# A minibinder against a Latilactobacillus DUF4828 protein

The target was a DUF4828 domain-containing protein from Latilactobacillus.

Target sequence: MRIFEFKKPRELFDQTIHQYQQKARSTQASKTATFYAGHWTFDDEKTHKRHTLEITPNLLIQIDHKPLTGKVILLSETELIFLDHFGYQLKITCENHQPVSIYDEAEDTEYPIK

Starting binder sequence: NPVRFTEAEAREFLELIRGELPPEEYERLAALVLADPENLEEVLRDFLSQDYPEGFHVMRGFAAILRRVRARRAQ

Folding the sequences together gives this model.
Amino acid sequence: MRIFEFKKPRELFDQTIHQYQQKARSTQASKTATFYAGHWTFDDEKTHKRHTLEITPNLLIQIDHKPLTGKVILLSETELIFLDHFGYQLKITCENHQPVSIYDEAEDTEYPIK
Amino acid sequence: NPVRFTEAEAREFLELIRGELPPEEYERLAALVLADPENLEEVLRDFLSQDYPEGFHVMRGFAAILRRVRARRAQ
């Protein structure tokens, strides 16, 4: 029916633009997540313990091979903020597409990532 | 500038974490805490750092309990 198709050209155009914009944002978020994905370590100088940090491309975060319980609340090219279920933030700072430090609000301590 | 606790606050913390550690470890921690209750947080951190399994994750949960104990002081 031509009348039905004609009445929707502006709406179809807007839907197409929104679909394209949503896909572009999802692709950018996936690309940005890869800056953090990997396997690293950080040292706690107070306890002389070395911890492992594992981040998947889907932003599953494990410390010492155990998943953190919570959710990522911010992801950018310079930082990732994870909010745990206790209400503490863990902030991973990124430079040159690579994690360089982790701030743990629960301990009020920042660790270099190796 | 470590946060200082009273003996009453240290005892409240110990009751809140009862059952979160094996009984022998709990009793050992409780003895250490009650010997130096004002430095509860430092005592706790030192205790969990000695090859305790999952110490990083346990400390986060205990930190939240410490925050609750401290919040009662502000009220």

All structures and binding effects described here were computed rather than measured.

## The face of helix 4

Benchmarked against the starting design, the first parent, A63F ranked lower for predicted binding. Binder Ala63, in helix 4, had rested against target Tyr88 and made a backbone hydrogen bond to it. The mutant could not be placed reliably, so crowding by the phenyl ring was only a possible cause.

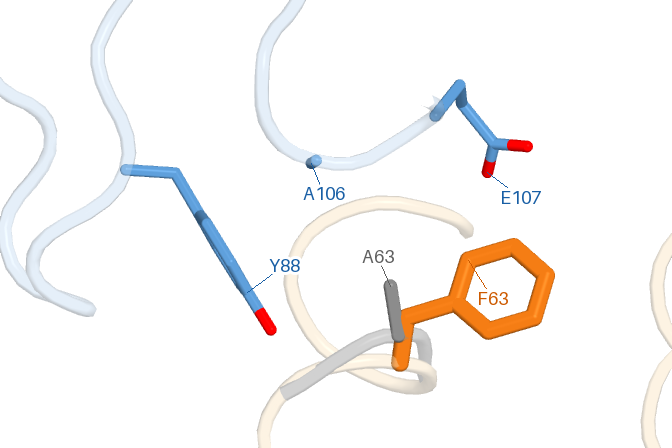
A63F beside target Tyr88, Ala106 and Glu107, with the old side chain gray, the new one orange and target residues blue. These views use one predicted model apiece and draw its polar contacts as dashes; only those that persist from model to model count as bonds in the text.

F56H+H57Q+G61D was predicted to strongly disfavor complex formation. In the parent, Phe56 lay against target Phe42, His51 and Ile63, while His57 hydrogen-bonded to the Ile63 backbone. No dependable complex emerged, but a more polar residue 56 plausibly suited that largely hydrophobic patch poorly.

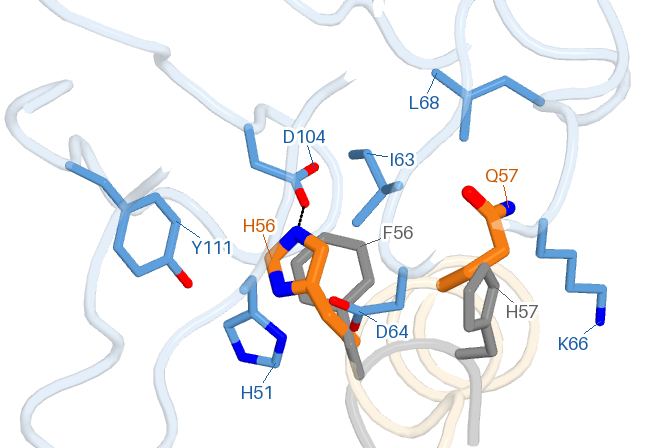
F56H and H57Q near target His51, Ile63, Lys66 and Leu68.

With S49R+F56Q+R60G, the binder was expected to bind far less avidly. The mutations replaced Ser49 beside target Thr47, removed the Phe56 ring and took away the arginine that bridged target Asp84 and Asp104. The mutant's placement was uncertain, and the effects could not be separated.

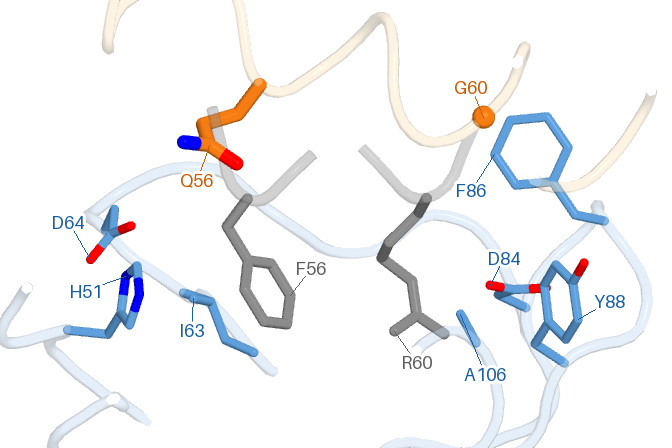
R60G and F56Q, overlaid on the parent's pose, near target His51, Ile63, Asp84 and Phe86.

The modelled grip of the A63N mutant tightened greatly. Asn63 kept the contacts with target Tyr88 and added hydrogen bonds to target Glu107 and the Ala106 backbone, suggesting that a small amide could satisfy polar groups that a methyl could not. Elsewhere, binder Glu20 engaged target Lys66 and His85, while binder Arg45 lost its salt bridge to Glu107. This mutant became the parent.

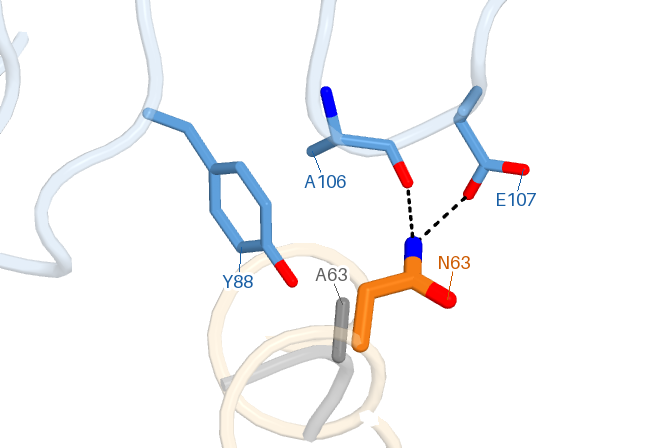
A63N beside target Tyr88, Ala106 and Glu107.

Against this new parent, F56V+H57E+R60W ranked far lower for predicted binding. Valine offered less surface to the patch at target Phe42, and tryptophan could not replace the charge that Arg60 presented to the target aspartates. Both explanations were inferences, since the mutant had no trustworthy bound structure.

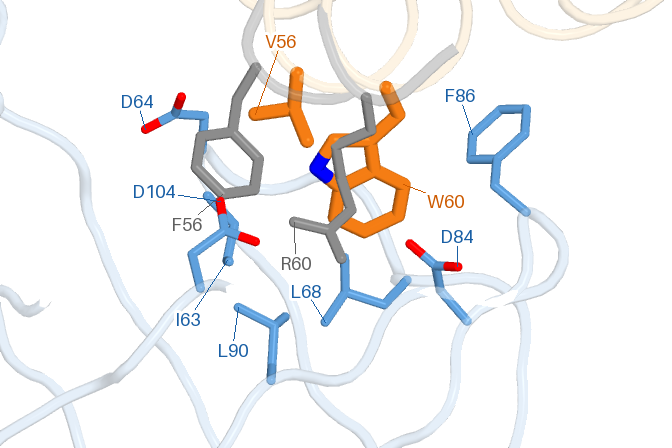
F56V and R60W, overlaid on the parent's pose, near target Ile63, Asp84, Leu90 and Asp104.

D51W+H57D+N63V was computed to strongly disfavor association. Valine lacked the hydrogen-bonding amide of Asn63, aspartate replaced the ring lying against target Lys66 and Leu68, and binder loop residue 51 lost its charge near target Lys49. The modelled complex was too uncertain to show which mattered.

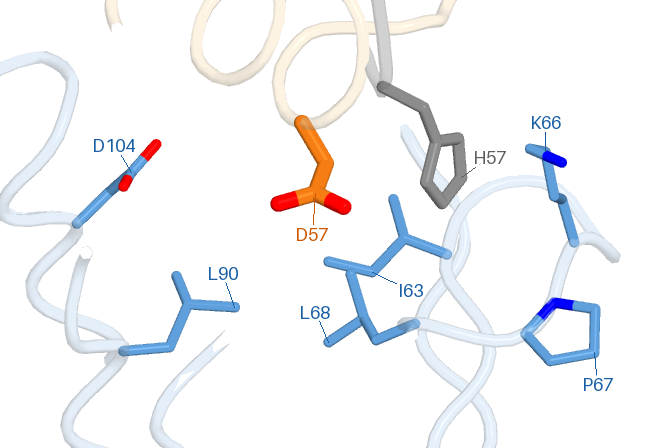
H57D, overlaid on the parent's pose, near target Ile63, Lys66 and Leu68.

## Around target Tyr88 and the acidic loop

With N63A+I65Y+R67K, the binder was expected to bind more avidly. Arg67 had simply leaned on target Tyr88. Lys67 kept that contact, touched target Ala106, hydrogen-bonded to the Glu105 backbone and formed a salt bridge with Asp108. Ala63 gave up the asparagine's hydrogen bonds, and residue 65 made no lasting target contact before or after.

Binder Ile17, Asp51 and Phe56 also gained contacts with target Phe86, Lys49 and Tyr111, respectively. The lysine's charge pairing offered the clearest explanation, although its contribution was not isolated. All three mutations passed into the new parent.

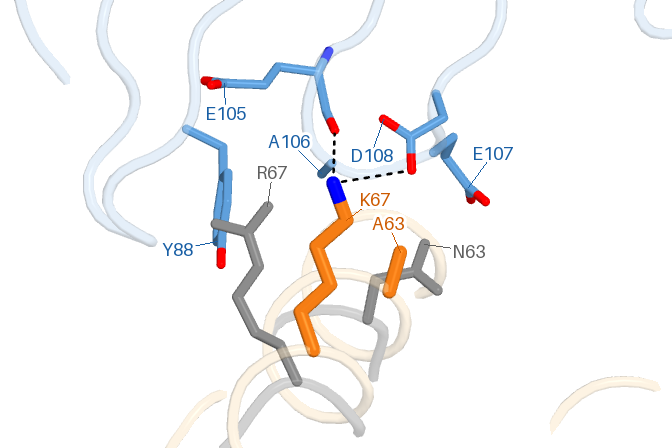
R67K and N63A beside target Tyr88, Glu105, Ala106, Glu107 and Asp108.

The predicted grip of R60Y+A63N+A64M loosened greatly. Tyr60 hydrogen-bonded to target Asp84 but lost the salt bridges to Asp84 and Asp104. Binder Asn63 bonded to target Glu107 and Met64 reached Ala106, yet helix 1 lost contacts with target Phe86. The added contacts apparently could not offset these losses.

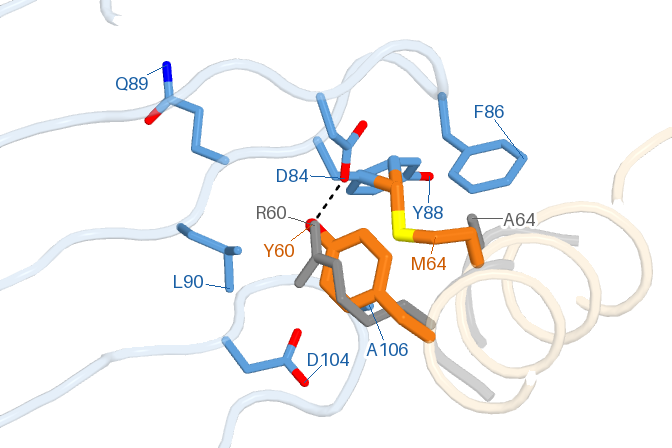
R60Y and A64M near target Asp84, Phe86, Tyr88 and Asp104.

Compared with the parent, S49T+A64G+K67R ranked far lower for computed binding. Arg67 bonded to the backbone of target Glu105 and Ala106 but missed Asp108. Gly64 made a backbone hydrogen bond to target Tyr88 but lacked the methyl that had nestled against Phe86 and Tyr88, and may also have destabilized the helix. Binder Thr49 held no steady contact.

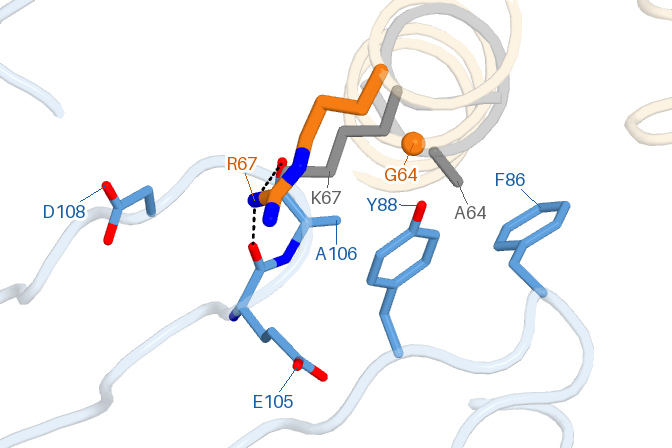
K67R and A64G near target Phe86, Tyr88, Glu105 and Asp108.

## Helices 1 and 4 around target Phe86

L16Y+H57L+M59W was predicted to disfavor complex formation strongly. Leu57 could not supply histidine's hydrogen bond to the target Ile63 backbone, and binder Glu20 lost its salt bridge to target Lys66, which paired with binder Glu54 instead. Tyr16 stayed against target Phe86 and Trp59 bonded to target Glu107, seemingly without compensating.

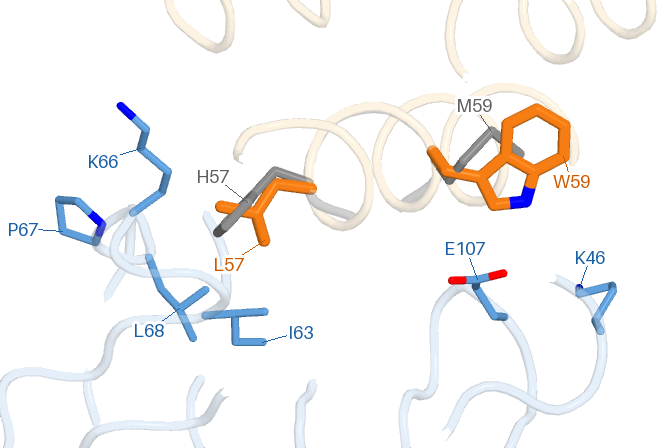
H57L and M59W near target Ile63, Lys66, Leu68 and Glu107.

With E27D+G61A+K67R, the binder was expected to bind less avidly. Residue 27 made no steady target contact. Ala61 met target Phe86, but binder Ile17 and Glu20 lost their hold on that ring, perhaps displaced by the new methyl. Arginine at 67 again failed to pair with target Asp108.

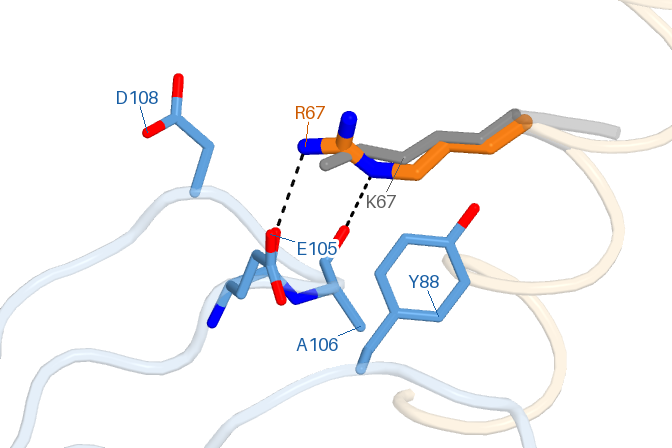
K67R beside target Tyr88, Glu105, Ala106 and Asp108.

The modelled grip of I17E+R60P+K67T loosened sharply. The mutations put a charge where Ile17 had met target Phe86, removed both cations facing the target aspartates and introduced proline into helix 4. Any could have been costly, and no credible binding geometry was found.

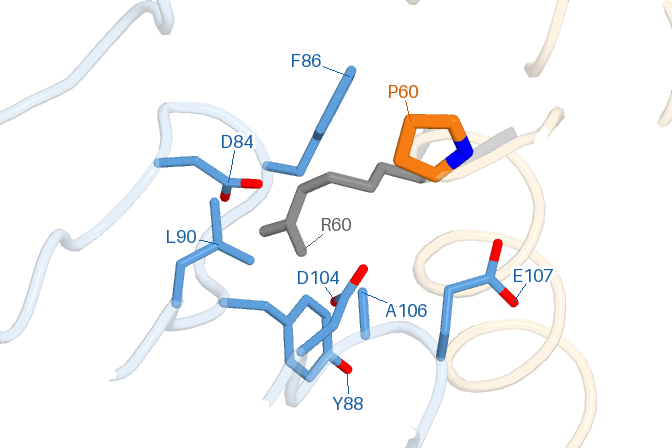
R60P, overlaid on the parent's pose, near target Asp84, Leu90 and Asp104.

Benchmarked against the parent, H57D+G61T+K67Y ranked far lower for predicted binding. Aspartate could not donate histidine's hydrogen bond to target Ile63, threonine added bulk near target Phe86, and tyrosine offered no charge to target Asp108. Without a reliable structure, these remained chemical inferences.

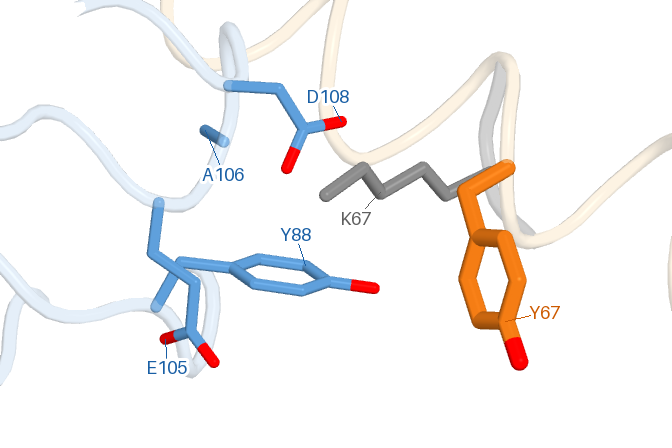
K67Y, overlaid on the parent's pose, near target Tyr88, Glu105 and Asp108.

E20D+E54W+R60S was computed to disfavor association. Ser60 only grazed the target aspartates that arginine had bridged, and the shorter Asp20 kept a hydrogen bond to target His85 but lost Lys66. Binder Trp54 lay against that lysine, as glutamate had. Lost charge pairing was a plausible cause.

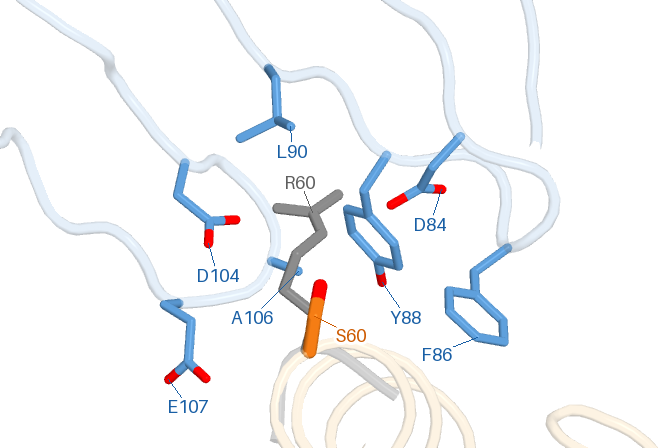
R60S near target Asp84, Tyr88, Leu90 and Asp104.

## The binder loop and the adjoining helix

With Q50D, the binder was expected to bind about as before, and the parent was retained. Loop residue Gln50 had made a backbone hydrogen bond to target Lys49, whereas Asp50 only brushed it. That bond apparently contributed little.

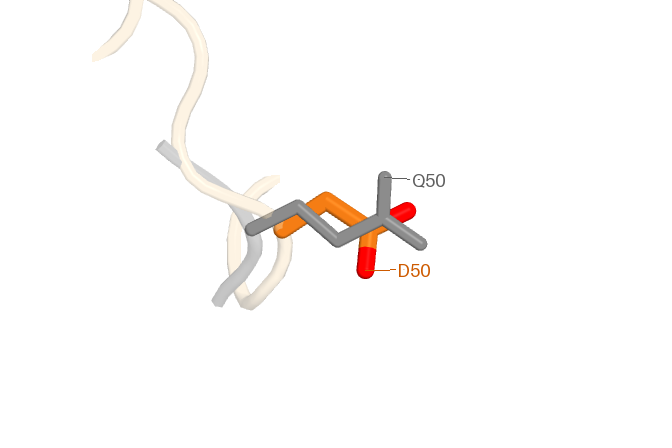
Q50D, with no target residue near enough to be drawn.

The predicted grip of R60Y+G61V+A63F loosened greatly. Tyr60 again hydrogen-bonded to target Asp84 without replacing the salt bridges. Val61 met target Phe86 while binder Ile17 and Glu20 lost it, echoing the mutant with Ala61. Phe63 touched target Ala106 and Glu107, as alanine had, so its bulk brought no new partner.

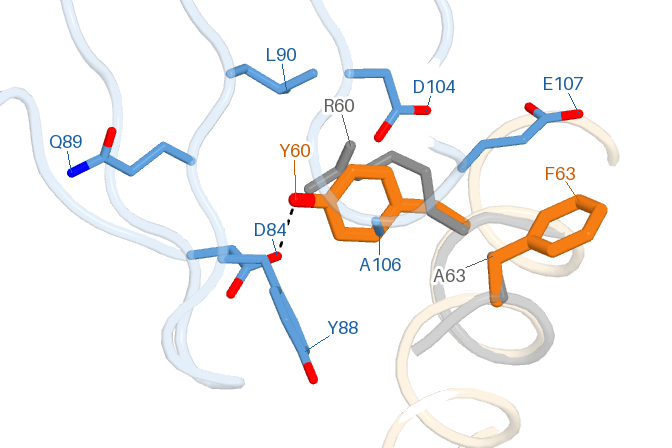
R60Y and A63F near target Asp84, Asp104, Ala106 and Glu107.

Against the parent, K67F ranked lower for computed binding. Phe67 lost the lysine's contacts, including those with target Asp108 and the Glu105 backbone, and lay against target Lys8 and Pro9 instead. This single mutation supported a role for the lysine's charged tip, although contacts elsewhere shifted too.

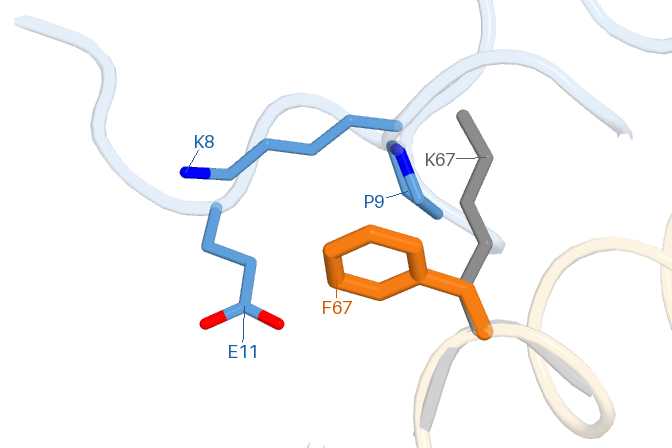
K67F near target Lys8, Pro9 and Glu11, with the parent overlaid on the mutant's pose.

H57Y was predicted to disfavor complex formation. Tyr57 kept the hydrogen bond to the target Ile63 backbone, added another to the Lys66 backbone and spread onto Ile63 and Leu68. These local gains did not explain the result. The larger ring may have shifted helix 4, since binder Phe56 lost target Tyr111 and Arg60 fitted less closely against target Asp104.

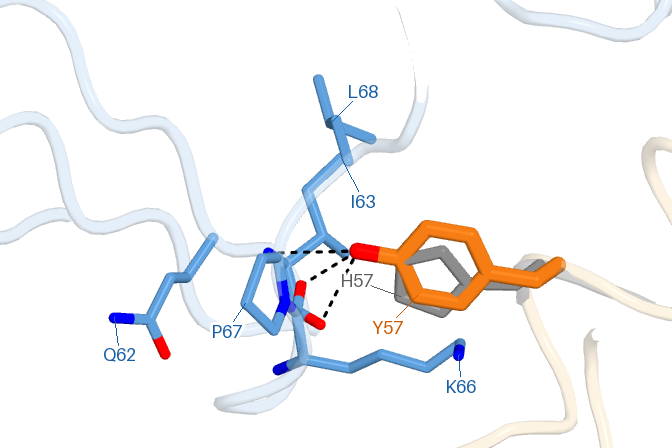
H57Y near target Ile63, Lys66, Pro67 and Leu68.

## The interface as a whole

The best design came from N63A+I65Y+R67K and ranked far above the start for predicted binding. Because residue 63 had reverted to alanine, its net change was I65Y+R67K.

Final binder sequence: NPVRFTEAEAREFLELIRGELPPEEYERLAALVLADPENLEEVLRDFLSQDYPEGFHVMRGFAAYLKRVRARRAQ

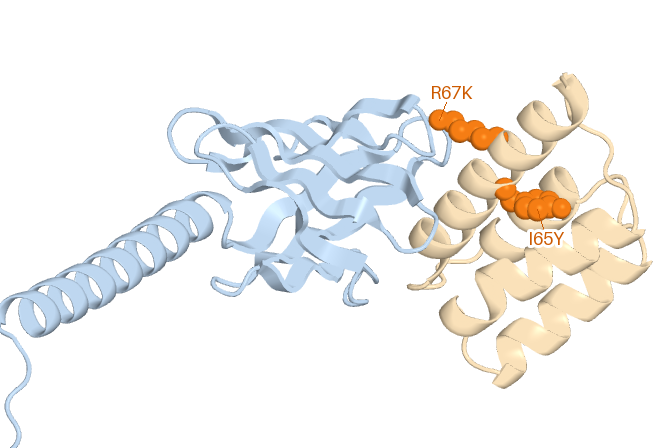
The final complex, with the target pale blue, the binder pale orange and the side chains changed by I65Y+R67K as orange spheres.

The predictions favored a binder whose helix 4 presented positive charges to the target's acidic strands: Arg60 to Asp84 and Asp104, and Lys67 to Asp108. They also favored aromatic Phe56 against target Phe42, His51, Ile63 and Tyr111, and a compact hydrogen-bond donor, His57, at the Ile63 backbone. Evidence for positions 56 and 60 came only from combined mutations.

Small residues suited binder positions 61, 63 and 64, with asparagine at 63 helpful in the starting background. From helix 1, nonpolar Leu16 and Ile17 covered target Phe86, while Glu20 engaged target Lys66 and His85. The predictions argued against removing either key positive charge, placing phenylalanine at 63 or 67 or tyrosine at 57, and, more tentatively, crowding target Phe86 from position 61.